Interviewer: The site on this target, cystatin-A-like isoform X1 from Crassostrea virginica, mixes acidic and basic side chains across a helix, a strand and loops. How does an antibody Fv meet that patchwork?

Target: MSVSPVKPCKVVQKQGSPICMKFYGNSMQGKCVKTRVGGLTELKPADAEILAITIEVKDAVEEKVGKKLETYSPVSYKTQVVAGINYFVKVNVGDEYLHLRIFAPLPCTGNPKELTDLQTGKTAEDEIIYF

Starting binder: VH: EVQLVQSGAEVKKPGASVKVSCKASGYTFTDGNIYWVRQAPGQGLEWIGEIRPRNGKTNFNEKFKSRATLTVDTSTSTAYLELSSLRSEDTAVYYCARSISFAYWGQGTLVTVSS VL: DIQMTQSPSSLSASVGDRVTITCKASQNIYRGLAWFQQKPGKAPKGLIYSASTLYSGVPSRFSGSGSGTDFTLTISSLQPEDFATYYCQQYYSTSTTFGQGTKVEIK

Predicted starting complex, target first:
Amino acid sequence: MSVSPVKPCKVVQKQGSPICMKFYGNSMQGKCVKTRVGGLTELKPADAEILAITIEVKDAVEEKVGKKLETYSPVSYKTQVVAGINYFVKVNVGDEYLHLRIFAPLPCTGNPKELTDLQTGKTAEDEIIYF
Amino acid sequence: EVQLVQSGAEVKKPGASVKVSCKASGYTFTDGNIYWVRQAPGQGLEWIGEIRPRNGKTNFNEKFKSRATLTVDTSTSTAYLELSSLRSEDTAVYYCARSISFAYWGQGTLVTVSS
Amino acid sequence: DIQMTQSPSSLSASVGDRVTITCKASQNIYRGLAWFQQKPGKAPKGLIYSASTLYSGVPSRFSGSGSGTDFTLTISSLQPEDFATYYCQQYYSTSTTFGQGTKVEIK
């Protein structure tokens, strides 16, 4: 794991909900997420943040499934706080839906977002669950 | 047309290593991951792992993770499976494939492990 | 790992018969299932992906059905060239797994 550790990364958890992360250094202030039983947040409809994140891994998705995806539309997502954030994203790819797990490392690590797993064969109605 | 052409049959002794090649053509090599499976004589198919040619990232079946190495050479459009510490039960035909649904298959490489 | 169990292990049928092979997943794999045909000494050949979608060039006598945990490959009228072993594969997850195979023999 390549790191630029001039300053340590730290997740700061406040009492109650939501859980907030703080980054020390030149990074922005902490990012807060609301967690649920089992660690996943409530379902959120696709927003500007998830569109950008999902586009960032589109090449990796296409490489795994072995074809270009003419339709590639994030629909909704849940998150999980780890040493960064896992995004679990429902994506419409036309003939089916995929659920993606995308890891966003802490910004201070300098590491890019990574597609860490995916599930195929889903429909629009299938609930995002942990995987 | 997508083609995956594998290296020829190998005979190895227990404890040795083998390296099987898979040369891809008919598409841009970095546009698809390469998957590896094997089939022991008279047996079914068993997934070994996958590699993303763009950056060399791999995922493995846990059974093989300690002994298998997957690499690519993008300049020759070739993927490699290396399996170390061979045992007689590693005797199998080894296949490369492209796409998570295994849409395209290499012709297979027989690896025989015998004393 | 997601275990895939095929039934039967082998079967014998006559040309023209309707043949049904089943595949059961140990957990919900939705429609992330493929079927393959393998003849002796050859690499497997894809028949069906996404549970029911035929690959281009696959004869229409082949069909797939099911979702969730229970899947079926059907050959509506068995032909002499259909002697082979058939495999299912779940590719719902990255840790893909295969059924143990079903050998189809003609009487």

Designer: It starts with the heavy chain (HC) mainly on the helix, around target E63 and K64, and the light chain (LC) around target Q119 to K122. Numbering is sequential along each chain. Every structure and effect here comes from prediction, with no binding measured. Each variant is compared with the template, the best design so far.

Interviewer: Imagine a version with HC N59Q and HC R98Y. How does its affinity compare?

Designer: Predicted affinity is higher, and this becomes the template. HC N59 only grazes target K64, whereas the longer glutamine hydrogen-bonds to the target T116 backbone. HC Y98 rests against target G66, replacing arginine's backbone hydrogen bond. HC I100 gains packing on target V65, while LC Y92 loses its hydrogen bond to target K122. Neither swap can take the credit alone.

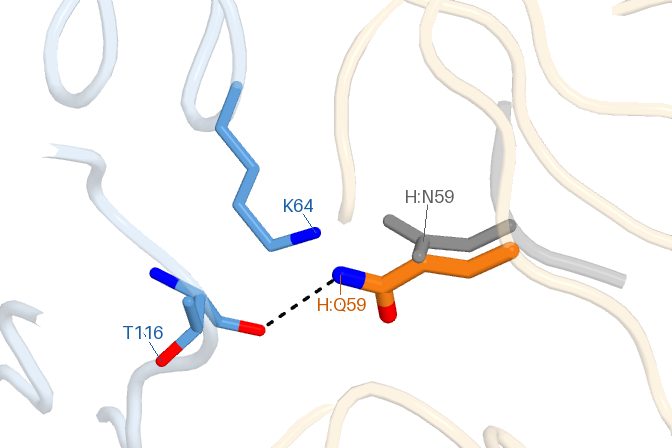
HC N59Q near target K64 and T116, with the old side chain gray, the new one orange and target residues blue. Throughout, dashed lines are the polar contacts of just the one model drawn; the description keeps to bonds found in a majority of the models.

Interviewer: Is LC Y30G expected to enhance or reduce affinity?

Designer: It is expected to enhance it, so the swap is kept. The CDR-L1 tyrosine lies against target G121, K122 and D126; glycine just brushes G121. LC Y92 regains its hydrogen bond to K122, although HC S99 loses one to the target V65 backbone and LC R31 stops packing on G121. Perhaps the ring crowds K122.

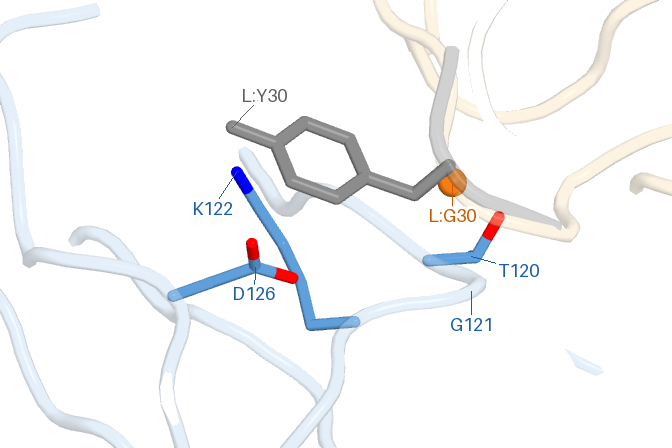
LC Y30G beside target T120, G121, K122 and D126.

Interviewer: How do you rate HC S99Y with LC Y92D?

Designer: Very harmful, the prediction suggests, with no reliable binding arrangement. In the template, HC S99 skims target K64, V65 and G66, while LC Y92 packs against and hydrogen-bonds to target Q119 and K122. Added bulk at one position or the lost ring at the other could be responsible.

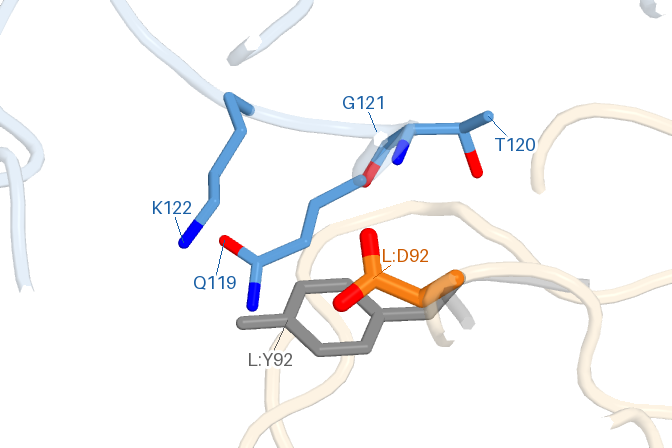
LC Y92D overlaid on the template's pose, with target Q119, T120, G121 and K122.

Interviewer: Following HC K57Q and LC Y92F, how does binding compare?

Designer: It is predicted to be comparable, and the template stays. At HC 57, a salt bridge to target E114 becomes a hydrogen bond, with another to the target L115 backbone. LC F92 loses the hydroxyl's hydrogen bonds but keeps the packing and the backbone bond to target T120. The charge and hydroxyl seem dispensable, unless the swaps offset each other.

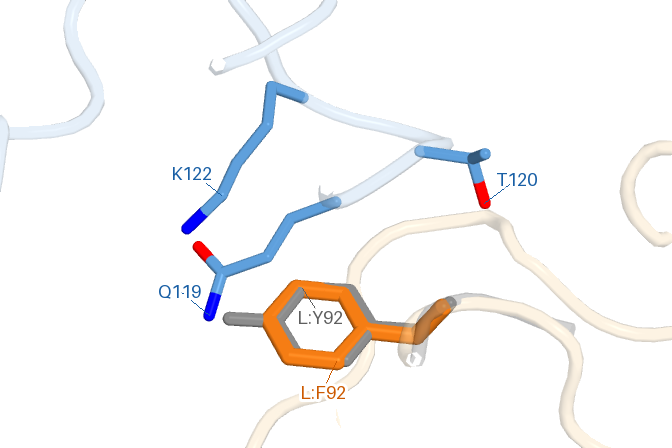
LC Y92F with target Q119, T120 and K122.

Interviewer: Suppose the only difference is HC R52D. What happens to affinity?

Designer: Predicted affinity is far lower. This CDR-H2 arginine lies against target A60 and forms a salt bridge with target E63. Aspartate would face an acid with another acid, which may explain why the model finds no convincing complex.

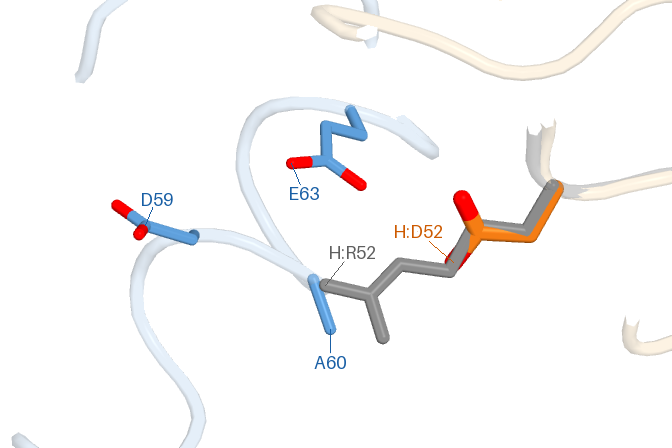
HC R52D overlaid on the template's pose, with target D59, A60 and E63.

Interviewer: Should HC S99D enhance or reduce affinity?

Designer: It is expected to reduce it sharply. Aspartate packs on target G66, which serine only skims, but HC Y98 loses its own packing there. Hydrogen bonds from HC I100 to the target K64 backbone and from LC R31 to the target D95 backbone also disappear. I infer that this CDR-H3 position has little room beyond a serine.

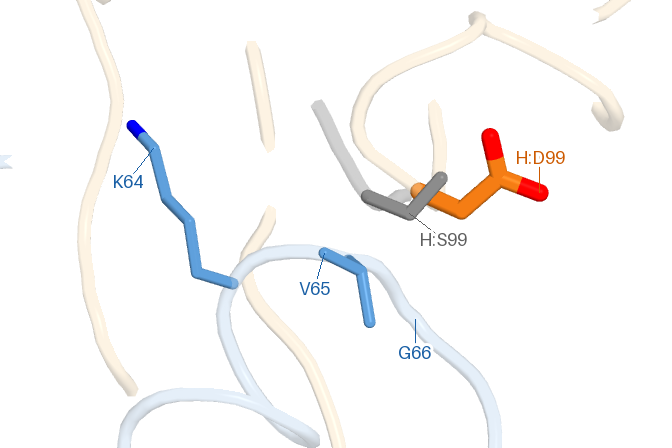
HC S99D beside target K64, V65 and G66.

Interviewer: What is your rating for HC Y98I?

Designer: Most likely neutral by prediction, so tyrosine stays. Isoleucine gives up the packing on target G66 and makes no lasting contact, while HC S99 recovers its hydrogen bond to the target V65 backbone. The ring's contact appears replaceable.

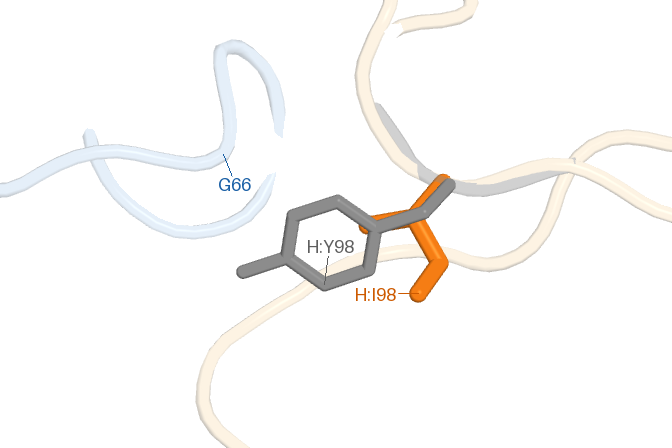
HC Y98I near target G66.

Interviewer: After HC T30N, how does the binder compare?

Designer: It binds comparably in the model, and the template is unchanged. Both small polar residues sit at the rim in CDR-H1, hardly reaching target E63. HC Y98 gains a hydrogen bond to the target G66 backbone, without evident benefit.

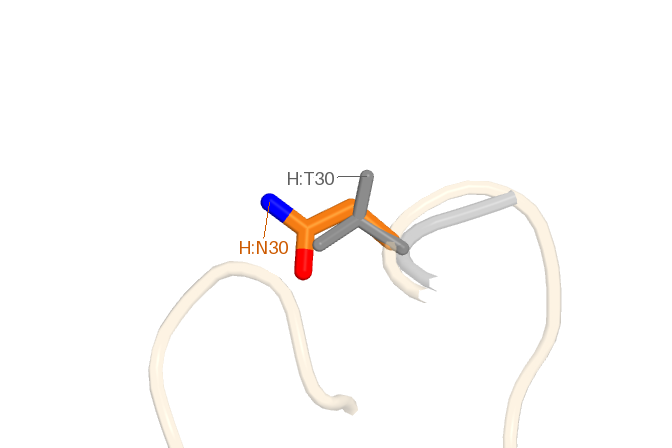
Close-up of HC T30N, with no target residue near enough to draw.

Interviewer: Picture the template with HC N33E. Where does its affinity fall?

Designer: Far below the template's, as predicted. HC N33 nestles against target E63 and K64, and its backbone hydrogen-bonds to that of E63. The variant has no dependable docking, plausibly because glutamate brings extra length and negative charge right beside E63.

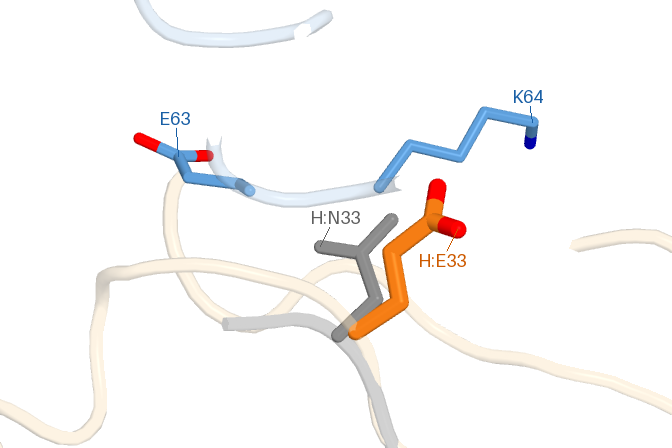
HC N33E overlaid on the template's pose, with target E63 and K64.

Interviewer: Is HC R52I expected to be enhancing or reducing?

Designer: Strongly reducing is the expectation, with no trustworthy complex. Isoleucine cannot replace arginine's salt bridge to target E63. It carries no charge, so repulsion alone cannot explain both swaps here; losing the long, positive side chain probably matters.

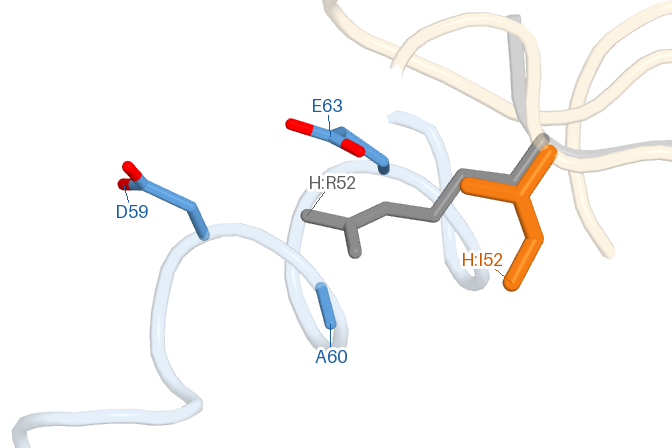
HC R52I overlaid on the template's pose, with target D59, A60 and E63.

Interviewer: Rate HC G32Y together with LC R31N.

Designer: Most likely very harmful, since the prediction settles on no clear arrangement. HC G32 just brushes target E63, and a ring may not fit there. LC R31 hydrogen-bonds to the backbones of target D95 and G121, and asparagine may be too short for D95. The two effects cannot be separated.

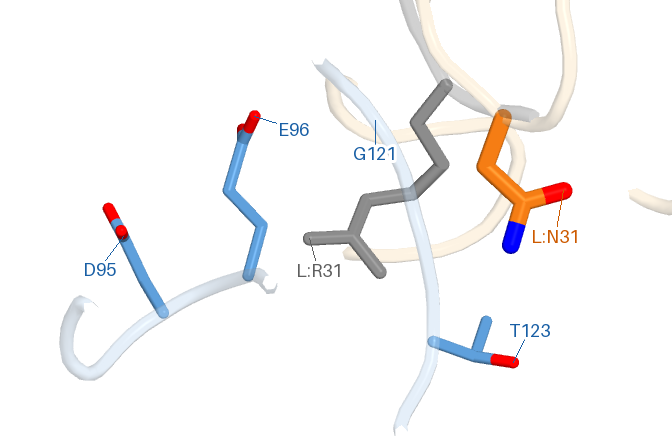
LC R31N with target D95, E96, G121 and T123.

Interviewer: Following HC D31I and LC S50D, how does it bind?

Designer: Much worse in the model, which cannot place it with confidence. HC D31 only grazes target E62 and E63, and LC S50 only grazes target E96. Such light contacts don't explain the drop, though a new acid near E96 could contribute.

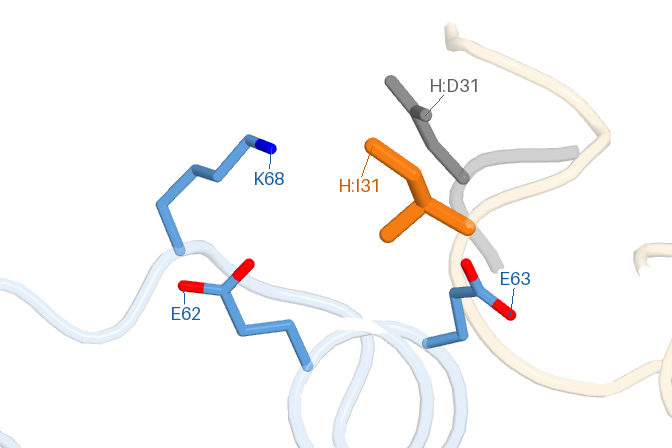
HC D31I overlaid on the template's pose, with target E62, E63 and K68.

Interviewer: Imagine HC E50I combined with HC R54F. How does affinity compare?

Designer: Predicted affinity is far lower, and the docking becomes uncertain. HC E50 forms a salt bridge with target K64, and HC R54 with target E63. Hydrophobic replacements can supply neither charge pairing, though which loss matters more is unresolved.

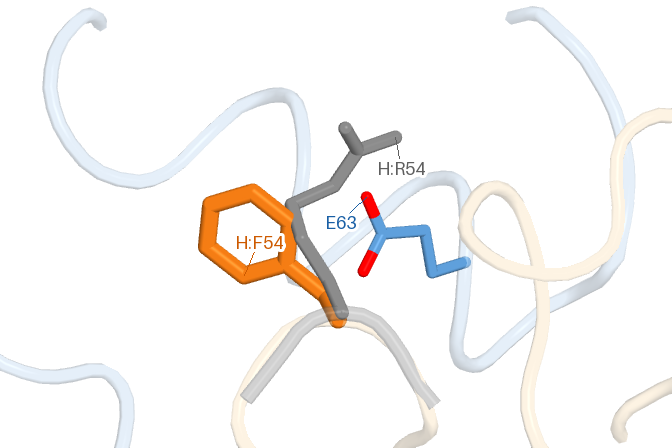
HC R54F overlaid on the template's pose, with target E63.

Interviewer: Would you expect HC S99W to enhance or reduce affinity?

Designer: I expect a large reduction, with no credible complex predicted. Serine makes only glancing contact with target K64 to G66. Tryptophan, aspartate and tyrosine are all larger, so crowding at the helix end fits each, although tyrosine appears only alongside another swap.

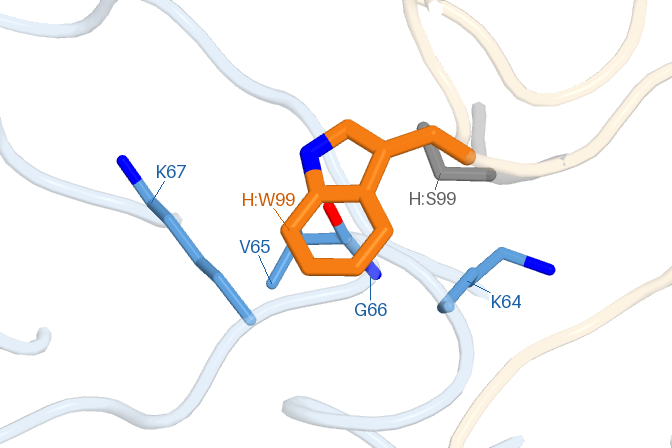
HC S99W overlaid on the template's pose, with target K64, V65, G66 and K67.

Interviewer: And your rating for HC R52Y?

Designer: Very harmful, going by the prediction, again without a well-defined complex. Tyrosine offers length and a hydroxyl but no positive charge for target E63. All three replacements lose that salt bridge, making it the likeliest common cause.

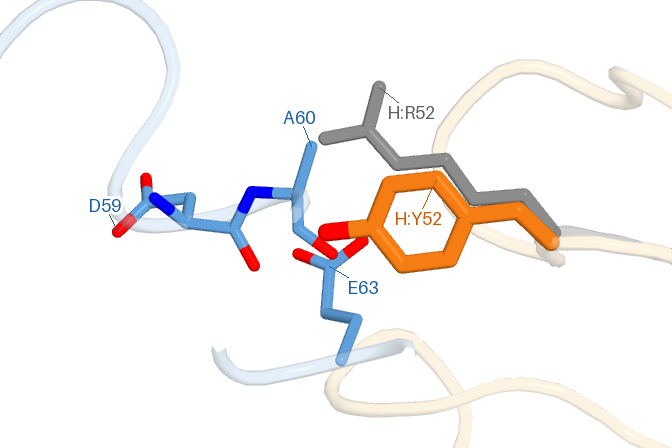
HC R52Y overlaid on the template's pose, with target D59, A60 and E63.

Interviewer: Which design comes out best overall?

Designer: The one carrying HC N59Q, HC R98Y and LC Y30G. It is predicted to bind far better than the start, with a confidently modelled interface.

Final binder: VH: EVQLVQSGAEVKKPGASVKVSCKASGYTFTDGNIYWVRQAPGQGLEWIGEIRPRNGKTQFNEKFKSRATLTVDTSTSTAYLELSSLRSEDTAVYYCAYSISFAYWGQGTLVTVSS VL: DIQMTQSPSSLSASVGDRVTITCKASQNIGRGLAWFQQKPGKAPKGLIYSASTLYSGVPSRFSGSGSGTDFTLTISSLQPEDFATYYCQQYYSTSTTFGQGTKVEIK

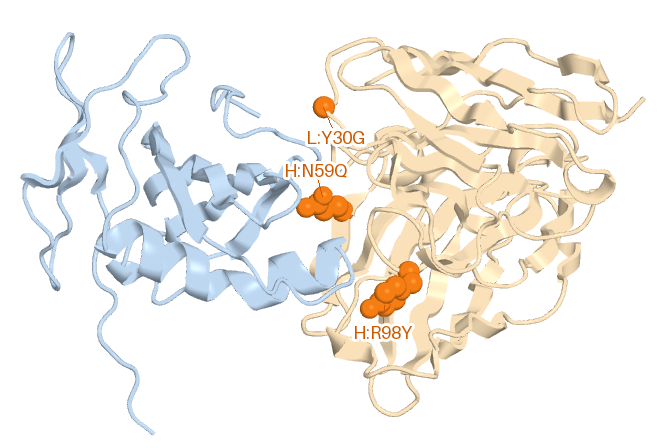
The final complex, with the target pale blue, the binder pale orange and side chains that differ from the start as orange spheres.

Interviewer: What does this target want from a binder?

Designer: The predictions favor matched charges at the helix: arginine at HC 52 for target E63 and, on paired evidence only, HC R54 beside it and HC E50 for target K64. They favor neutral asparagine at HC 33, a small serine at HC 99 and glycine over tyrosine at LC 30.

HC Q59 and HC I100 hold the target's backbone. LC R31, Y91 and T94 complete the interface with an aromatic ring at LC 92, covering target D95 and the stretch from D117 to K122. HC 30, 57 and 98 look more tolerant.

The predictions argue against acids facing target E63, stripping the helix of its salt bridges, and adding bulk at HC 99, where a light contact need not mean free space.